The target is a phage tail assembly protein, or possibly one domain of it. Its binding site is a largely helical, nonpolar surface with a few polar and charged side chains.

Target sequence: MEQKEIILDTPIQRGETTISSLIVRSPKKAAHLRGLNTMDIVQMNVDTLIKLLPRITDLTEKEVGDMDPADLLKAGVVVVGFLMGSQQEAYLTA

Starting minibinder, 64 residues: MTRAEEVLEYMEEVAKDPLYSGFAKLFAIVLEMAMGNMNVTDEIREGFLRNFNHAIRLIREKNQ

The two are predicted to dock like this:
Amino acid sequence: MEQKEIILDTPIQRGETTISSLIVRSPKKAAHLRGLNTMDIVQMNVDTLIKLLPRITDLTEKEVGDMDPADLLKAGVVVVGFLMGSQQEAYLTA
Amino acid sequence: MTRAEEVLEYMEEVAKDPLYSGFAKLFAIVLEMAMGNMNVTDEIREGFLRNFNHAIRLIREKNQ
Repeated sequence: MEQKEIILDTPIQRGETTISSLIVRSPKKAAHLRGLNTMDIVQMNVDTLIKLLPRITDLTEKEVGDMDPADLLKAGVVVVGFLMGSQQEAYLTA
Repeated sequence: MTRAEEVLEYMEEVAKDPLYSGFAKLFAIVLEMAMGNMNVTDEIREGFLRNFNHAIRLIREKNQ
């Protein structure tokens, strides 16, 4: 399963645990994208990214909504890379 | 120069400011990927610009 780790500029506090990096997984299932506009993801829409990331990371929706905006956008770049690579990969393997 | 290339140039100009540099470069990367993989229509270009300016406001407000 394709995934990437990003380093958070602003670590996330979860109780007494501090989360300083985030694993972002490729959205491989239809349920990951259900109800979301893929073009809003490509265009790095913050509200859409906040809904997507809890489905493909270990963070809750509240934790994602409290993320530093720059870190949220770092995760967004990773997701867009997965979406565009997955679509092109189908052509390359056929 | 295409209108999408004008938005890319704007993002790269914003990237010269250290406050926005990392974020603006991330947006520019995504716009370049879109330009290489799809037809970036006026509607898509406006969406990129709208979301870019929204993110600028969020980052500026965070650094108050």

The binder's second helix lies against the target helix running through Leu73, Val77 and Met84. Its third helix covers the target stretch from Met39 to Val46 and reaches Pro69, and both helices meet Met44 in a target loop. Every structure and binding effect described here is predicted by computation rather than measured. Each trial edits the template, meaning the best design so far.

Trial 1 combines Val30→Leu in the second helix with His54→Phe in the third, and scores far below the template. Val30 sits against target Met44, Val77 and Val80, whereas His54 only grazes target Val46. The variant cannot be placed reliably. Leucine may crowd a snug site, but either edit could be responsible.

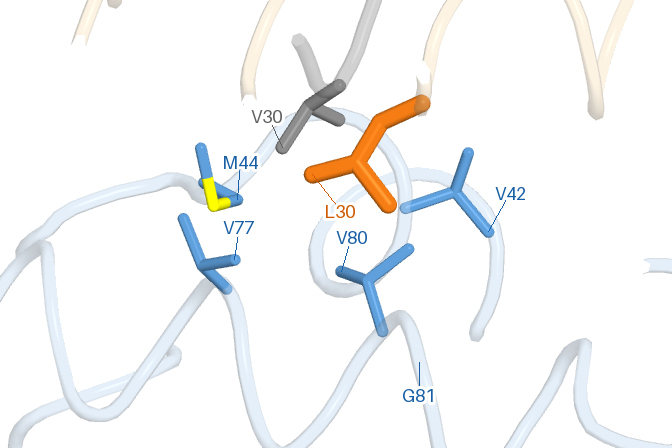
Val30→Leu near target Met44, Val77 and Val80, with the old side chain gray, the new one orange and target residues blue. Here and below, any dashes link polar atoms that lie close in one sampled model; the text counts only contacts that most of the models share.

Trial 2 makes Phe23→Val and Val30→Trp, both in the second helix. The modelled interface deteriorates sharply. Phe23 originally rests on target Leu73, and the new contacts are uncertain. Tryptophan is plausibly too bulky for the space Val30 fills, although the pairing leaves that unproven.

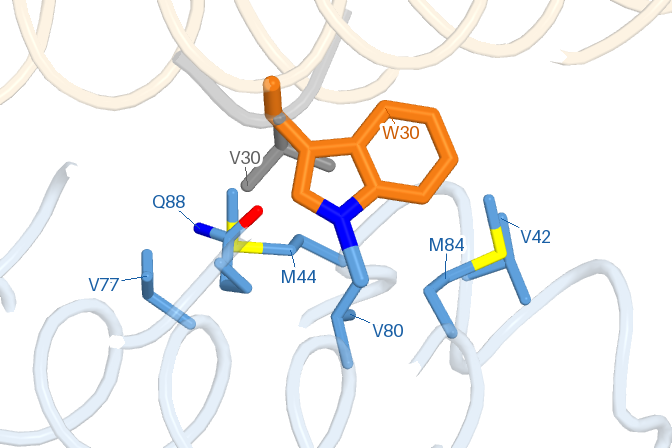
Val30→Trp with target Met44, Val77, Val80 and Met84.

In trial 3, Met33→Ser in the second helix is predicted to weaken binding. Methionine stretches across target Val80, Gly81 and Met84, while serine only brushes Met84. The short side chain seems to leave this patch uncovered.

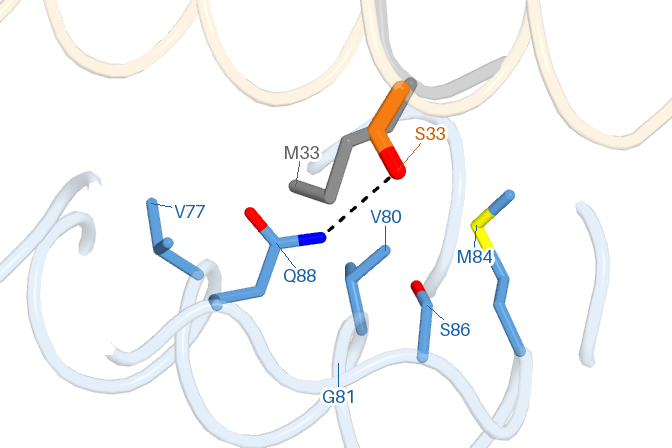
Met33→Ser opposite target Val80, Gly81 and Met84.

Trial 4 pairs Met33→Trp with Asn51→His in the third helix and is far inferior by the score. Asn51 lies against target Gln43, Met44 and Asn45, hydrogen bonding to Asn45 and the backbone of Gln43. No dependable arrangement emerges for the variant. Histidine may break those bonds, tryptophan may overfill its site, or both.

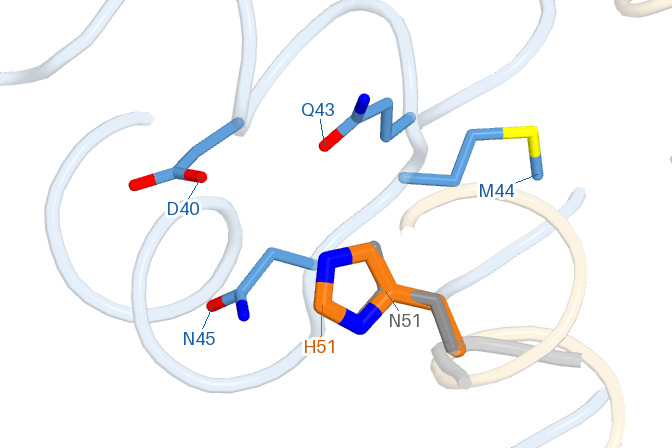
Asn51→His beside target Gln43, Met44 and Asn45.

With Leu58→Glu in the third helix, trial 5 is predicted to bind much more weakly. Leucine contacts target Val46 and Pro69. The position of glutamate is unresolved, but burying a charge between these nonpolar residues would probably be costly.

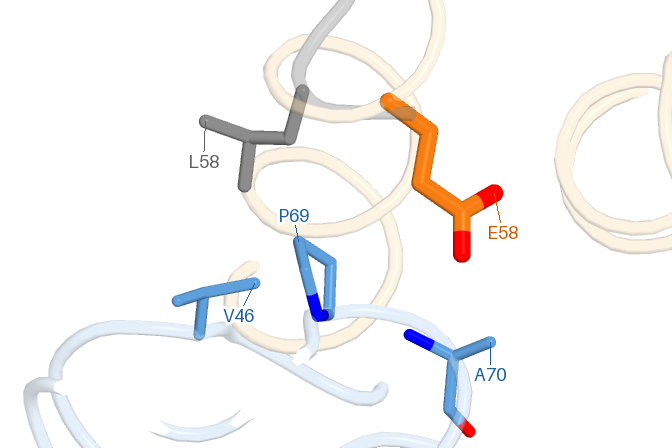
Leu58→Glu, overlaid on the template's pose, with target Val46 and Pro69.

Trial 6 introduces His54→Gln, and the score is essentially unchanged. A glancing contact with target Val46 gives way to equally faint ones with Asn45 and Asp47, as suits a peripheral position. The edit is not kept.

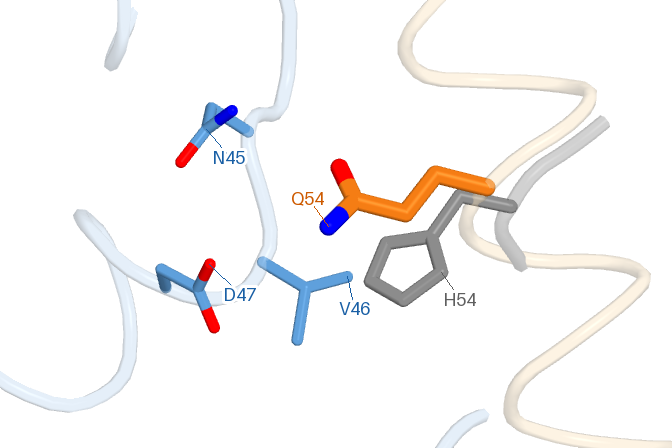
His54→Gln near target Asn45, Val46 and Asp47.

Gly47→Gln, in the third helix, puts trial 7 far below the template. Glycine makes only marginal contact with target Gln43, yet the variant has no trustworthy placement. Its lack of a side chain may be what lets the helix approach the target closely.

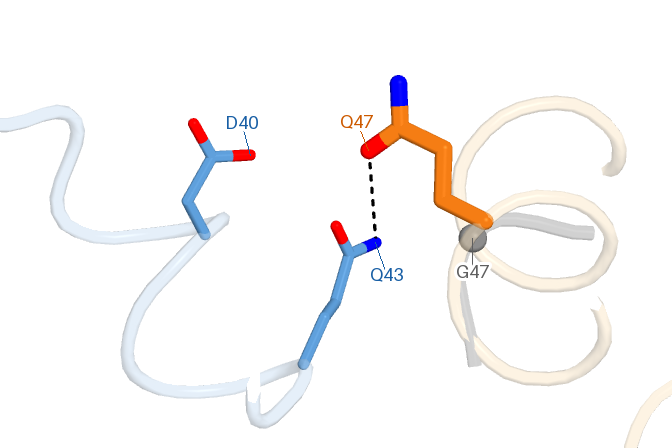
Gly47→Gln with target Asp40 and Gln43.

Trial 8, Asn37→Ser at the end of the second helix, scores about level with the template. Both side chains merely skim target Met84. Binder Leu58 also loses contact with target Pro69, at no evident cost. The template stays as it is.

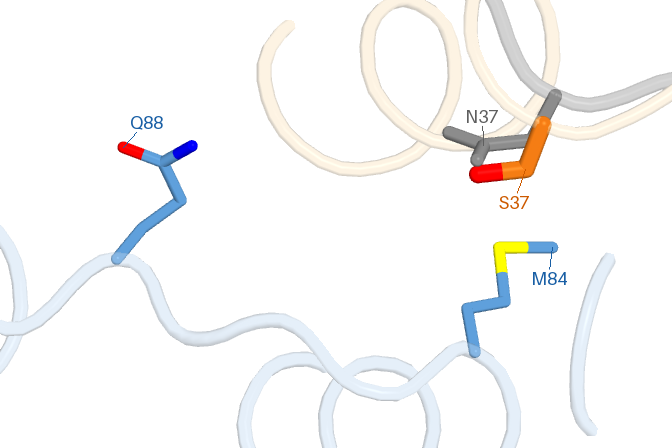
Asn37→Ser near target Met84 and Gln88.

In trial 9, Phe27→Val in the second helix is predicted to weaken binding greatly. The aromatic ring bridges target Met44 and Leu73, linking the loop and helix sides of the site. Valine is probably too short to do so, though its contacts cannot be assigned.

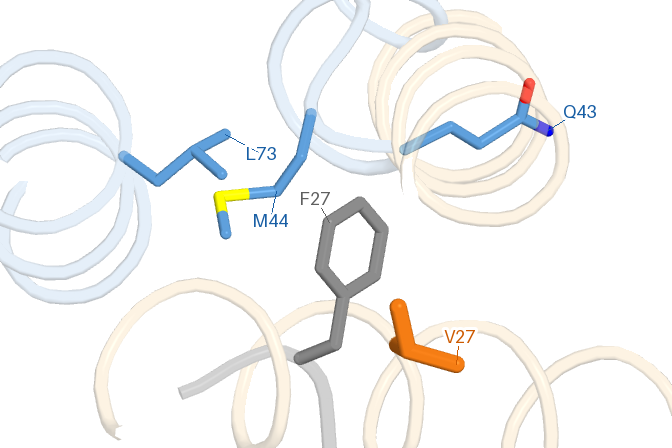
Phe27→Val, superimposed on the template's pose, with target Met44 and Leu73.

Trial 10 makes Phe48→Thr in the third helix, and the modelled interface deteriorates severely. Phenylalanine lies over target Val42 and Gln43. Small, polar threonine presumably cannot replace that broad surface, and the binder's position becomes uncertain.

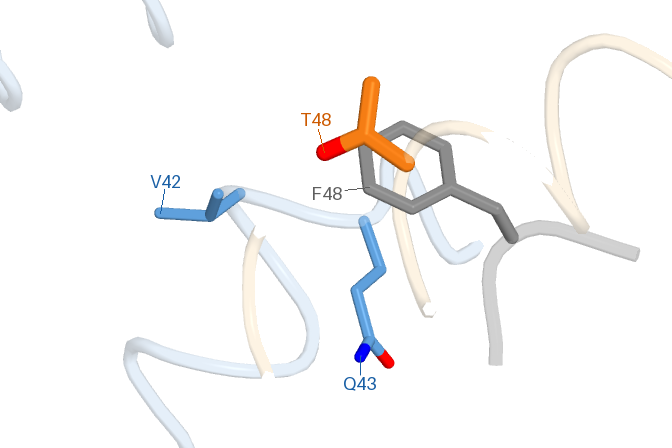
Phe48→Thr beside target Val42 and Gln43.

Trial 11 joins Gly47→Pro with Phe48→His. The result is far inferior by the score, with no reliable model of the complex. Proline could distort the helix next to target Gln43, and histidine offers target Val42 a more polar ring. Their effects cannot be separated.

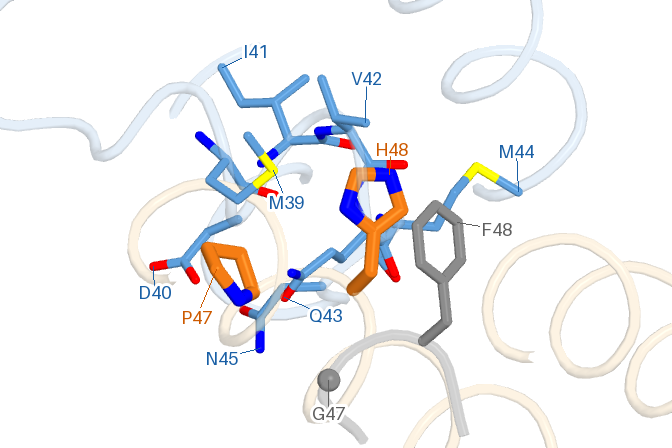
Gly47→Pro and Phe48→His, overlaid on the template's pose, along target Met39 to Asn45.

Trial 12 carries Met33→Val and, in the third helix, Ile44→Leu. It is predicted to bind far more weakly. Ile44 contacts target Met39 and makes a backbone hydrogen bond to Gln43, while the variant's contacts are undetermined. Valine's shorter reach or leucine's different branching could be the cause, so keeping residues nonpolar is evidently not enough.

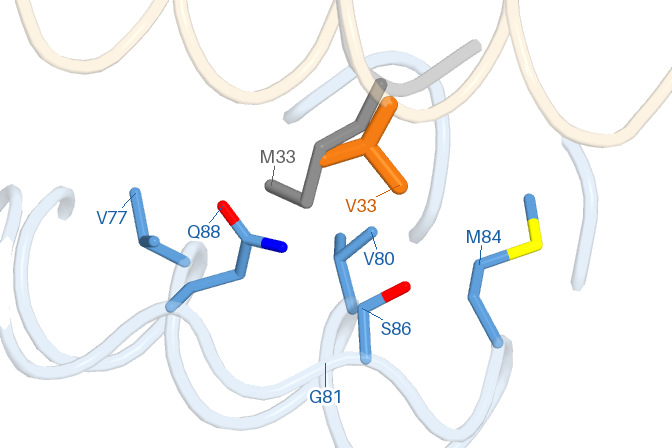
Met33→Val opposite target Val80, Gly81 and Met84.

In trial 13, Leu26→Ser in the second helix scores above the template. Leucine touches target Leu73, Lys74 and Val77, and serine retains only Leu73. Binder Met38 also loses target Met39, and binder Leu58 loses target Pro69. These losses do not explain the gain, although a smaller residue might let the helix settle more comfortably. Ser26 enters the template.

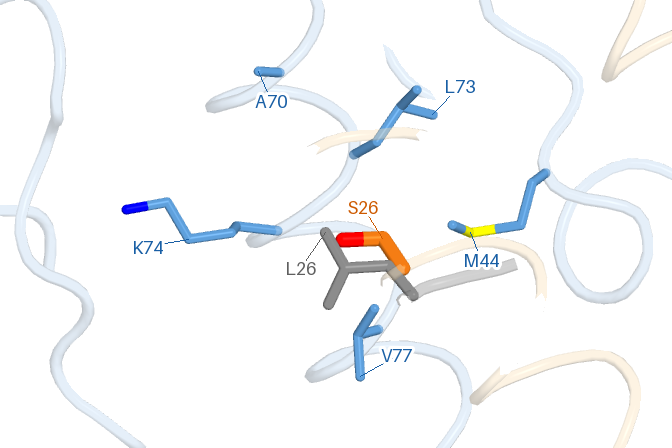
Leu26→Ser with target Leu73, Lys74 and Val77.

Trial 14 makes Phe23→Val alone, and the modelled interface improves greatly. Where phenylalanine meets only target Leu73, valine fits against Pro69, Ala70 and Leu73. A compact, branched side chain appears to match this surface better. The result points suspicion at Trp30 in trial 2, with the caution that Ser26 is absent there. Val23 is carried forward.

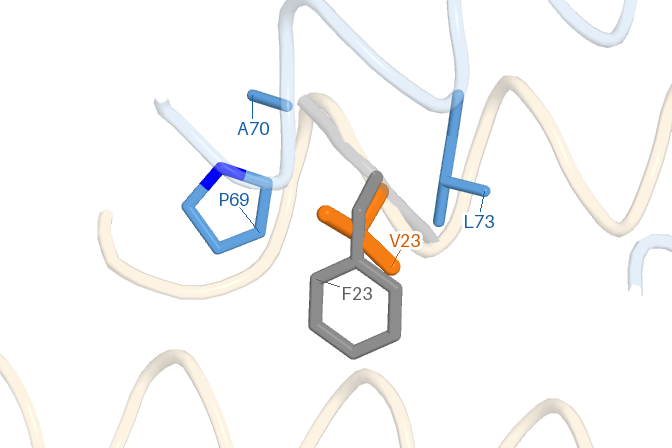
Phe23→Val beside target Pro69, Ala70 and Leu73.

Met33→Gln, in trial 15, leaves predicted binding about the same and is not adopted. Glutamine keeps contact with target Met84 while giving up Val80 and Gly81. Set beside the serine result on the earlier template, this suggests that reaching Met84 matters more than being strictly nonpolar.

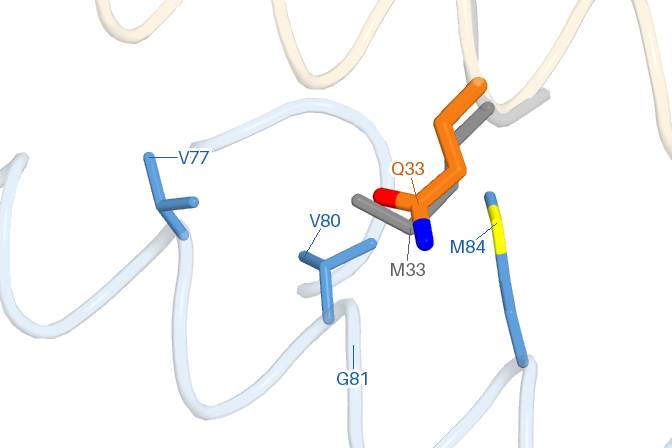
Met33→Gln with target Val80, Gly81 and Met84.

Trial 16 places Met38→Trp in the loop between the binder's two interface helices and is inferior by the score. In this template methionine rests on target Met84. Tryptophan adds target Val42, and binder Ile44 regains its backbone hydrogen bond to target Gln43, which the template by now lacks. The added contacts do not account for the decline, though a bulky ring might strain the loop.

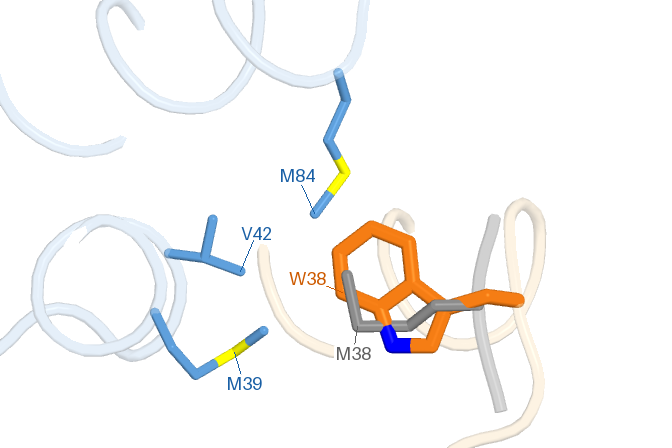
Met38→Trp near target Met39, Val42 and Met84.

Trial 17 combines Arg45→Ala and Ile59→Val in the third helix and is predicted to bind more tightly. Neither residue at position 45 has a persistent target contact, and both at position 59 touch target Pro69. Elsewhere, binder Met38 returns to target Met39, and binder Ile44 recovers its backbone hydrogen bond to target Gln43. A small shift of the helix could explain this, but neither edit can be credited alone. Both are kept.

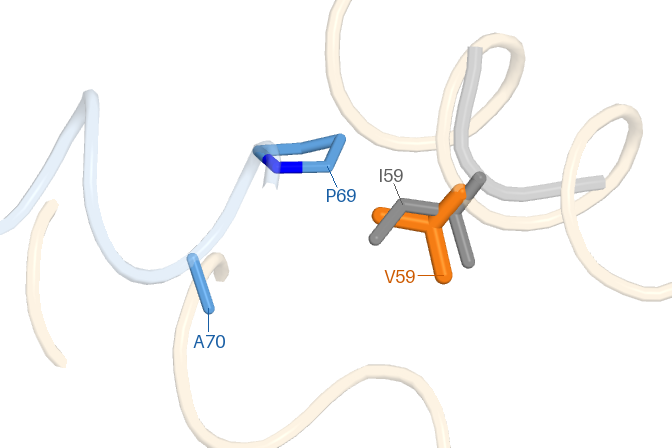
Ile59→Val beside target Pro69 and Ala70.

The best design overall carries Phe23→Val, Leu26→Ser, Arg45→Ala and Ile59→Val. It scores far above the starting design, and its interface is modelled with confidence.

Final sequence: MTRAEEVLEYMEEVAKDPLYSGVAKSFAIVLEMAMGNMNVTDEIAEGFLRNFNHAIRLVREKNQ

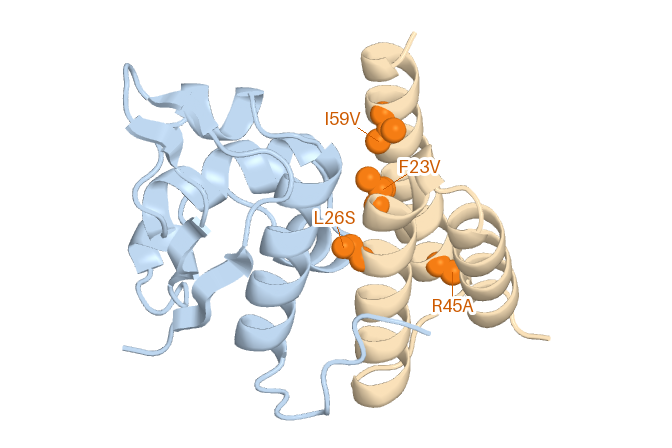
The final complex, with the target pale blue, the binder pale orange and side chains that differ from the start as orange spheres.

Against this target, the predictions favor a closely fitted nonpolar face around a polar anchor. On the binder, that means aromatic Phe27 across target Met44 and Leu73, aromatic Phe48 over target Val42 and Gln43, and nonpolar Leu58 on target Val46. Asn51 supplies hydrogen bonds to target Gln43 and Asn45, and Val30 fills the space by target Val77 and Val80, though neither is tested alone. Position 33 does best with a long, flexible side chain that reaches target Met84. At the edge, the final model also shows a salt bridge from binder Lys62 to target Asp68, whose contribution is untested.

Elsewhere on the binder, the predictions favor small residues: valine at 23, serine at 26, glycine at 47, and Ala45 with Val59 as a pair. They disfavor shrinking the aromatics at 27 and 48, placing glutamate at 58, and adding bulk at 38, at 47 or probably at 30. Throughout, how well a side chain fits appears to matter more than how many target residues it touches.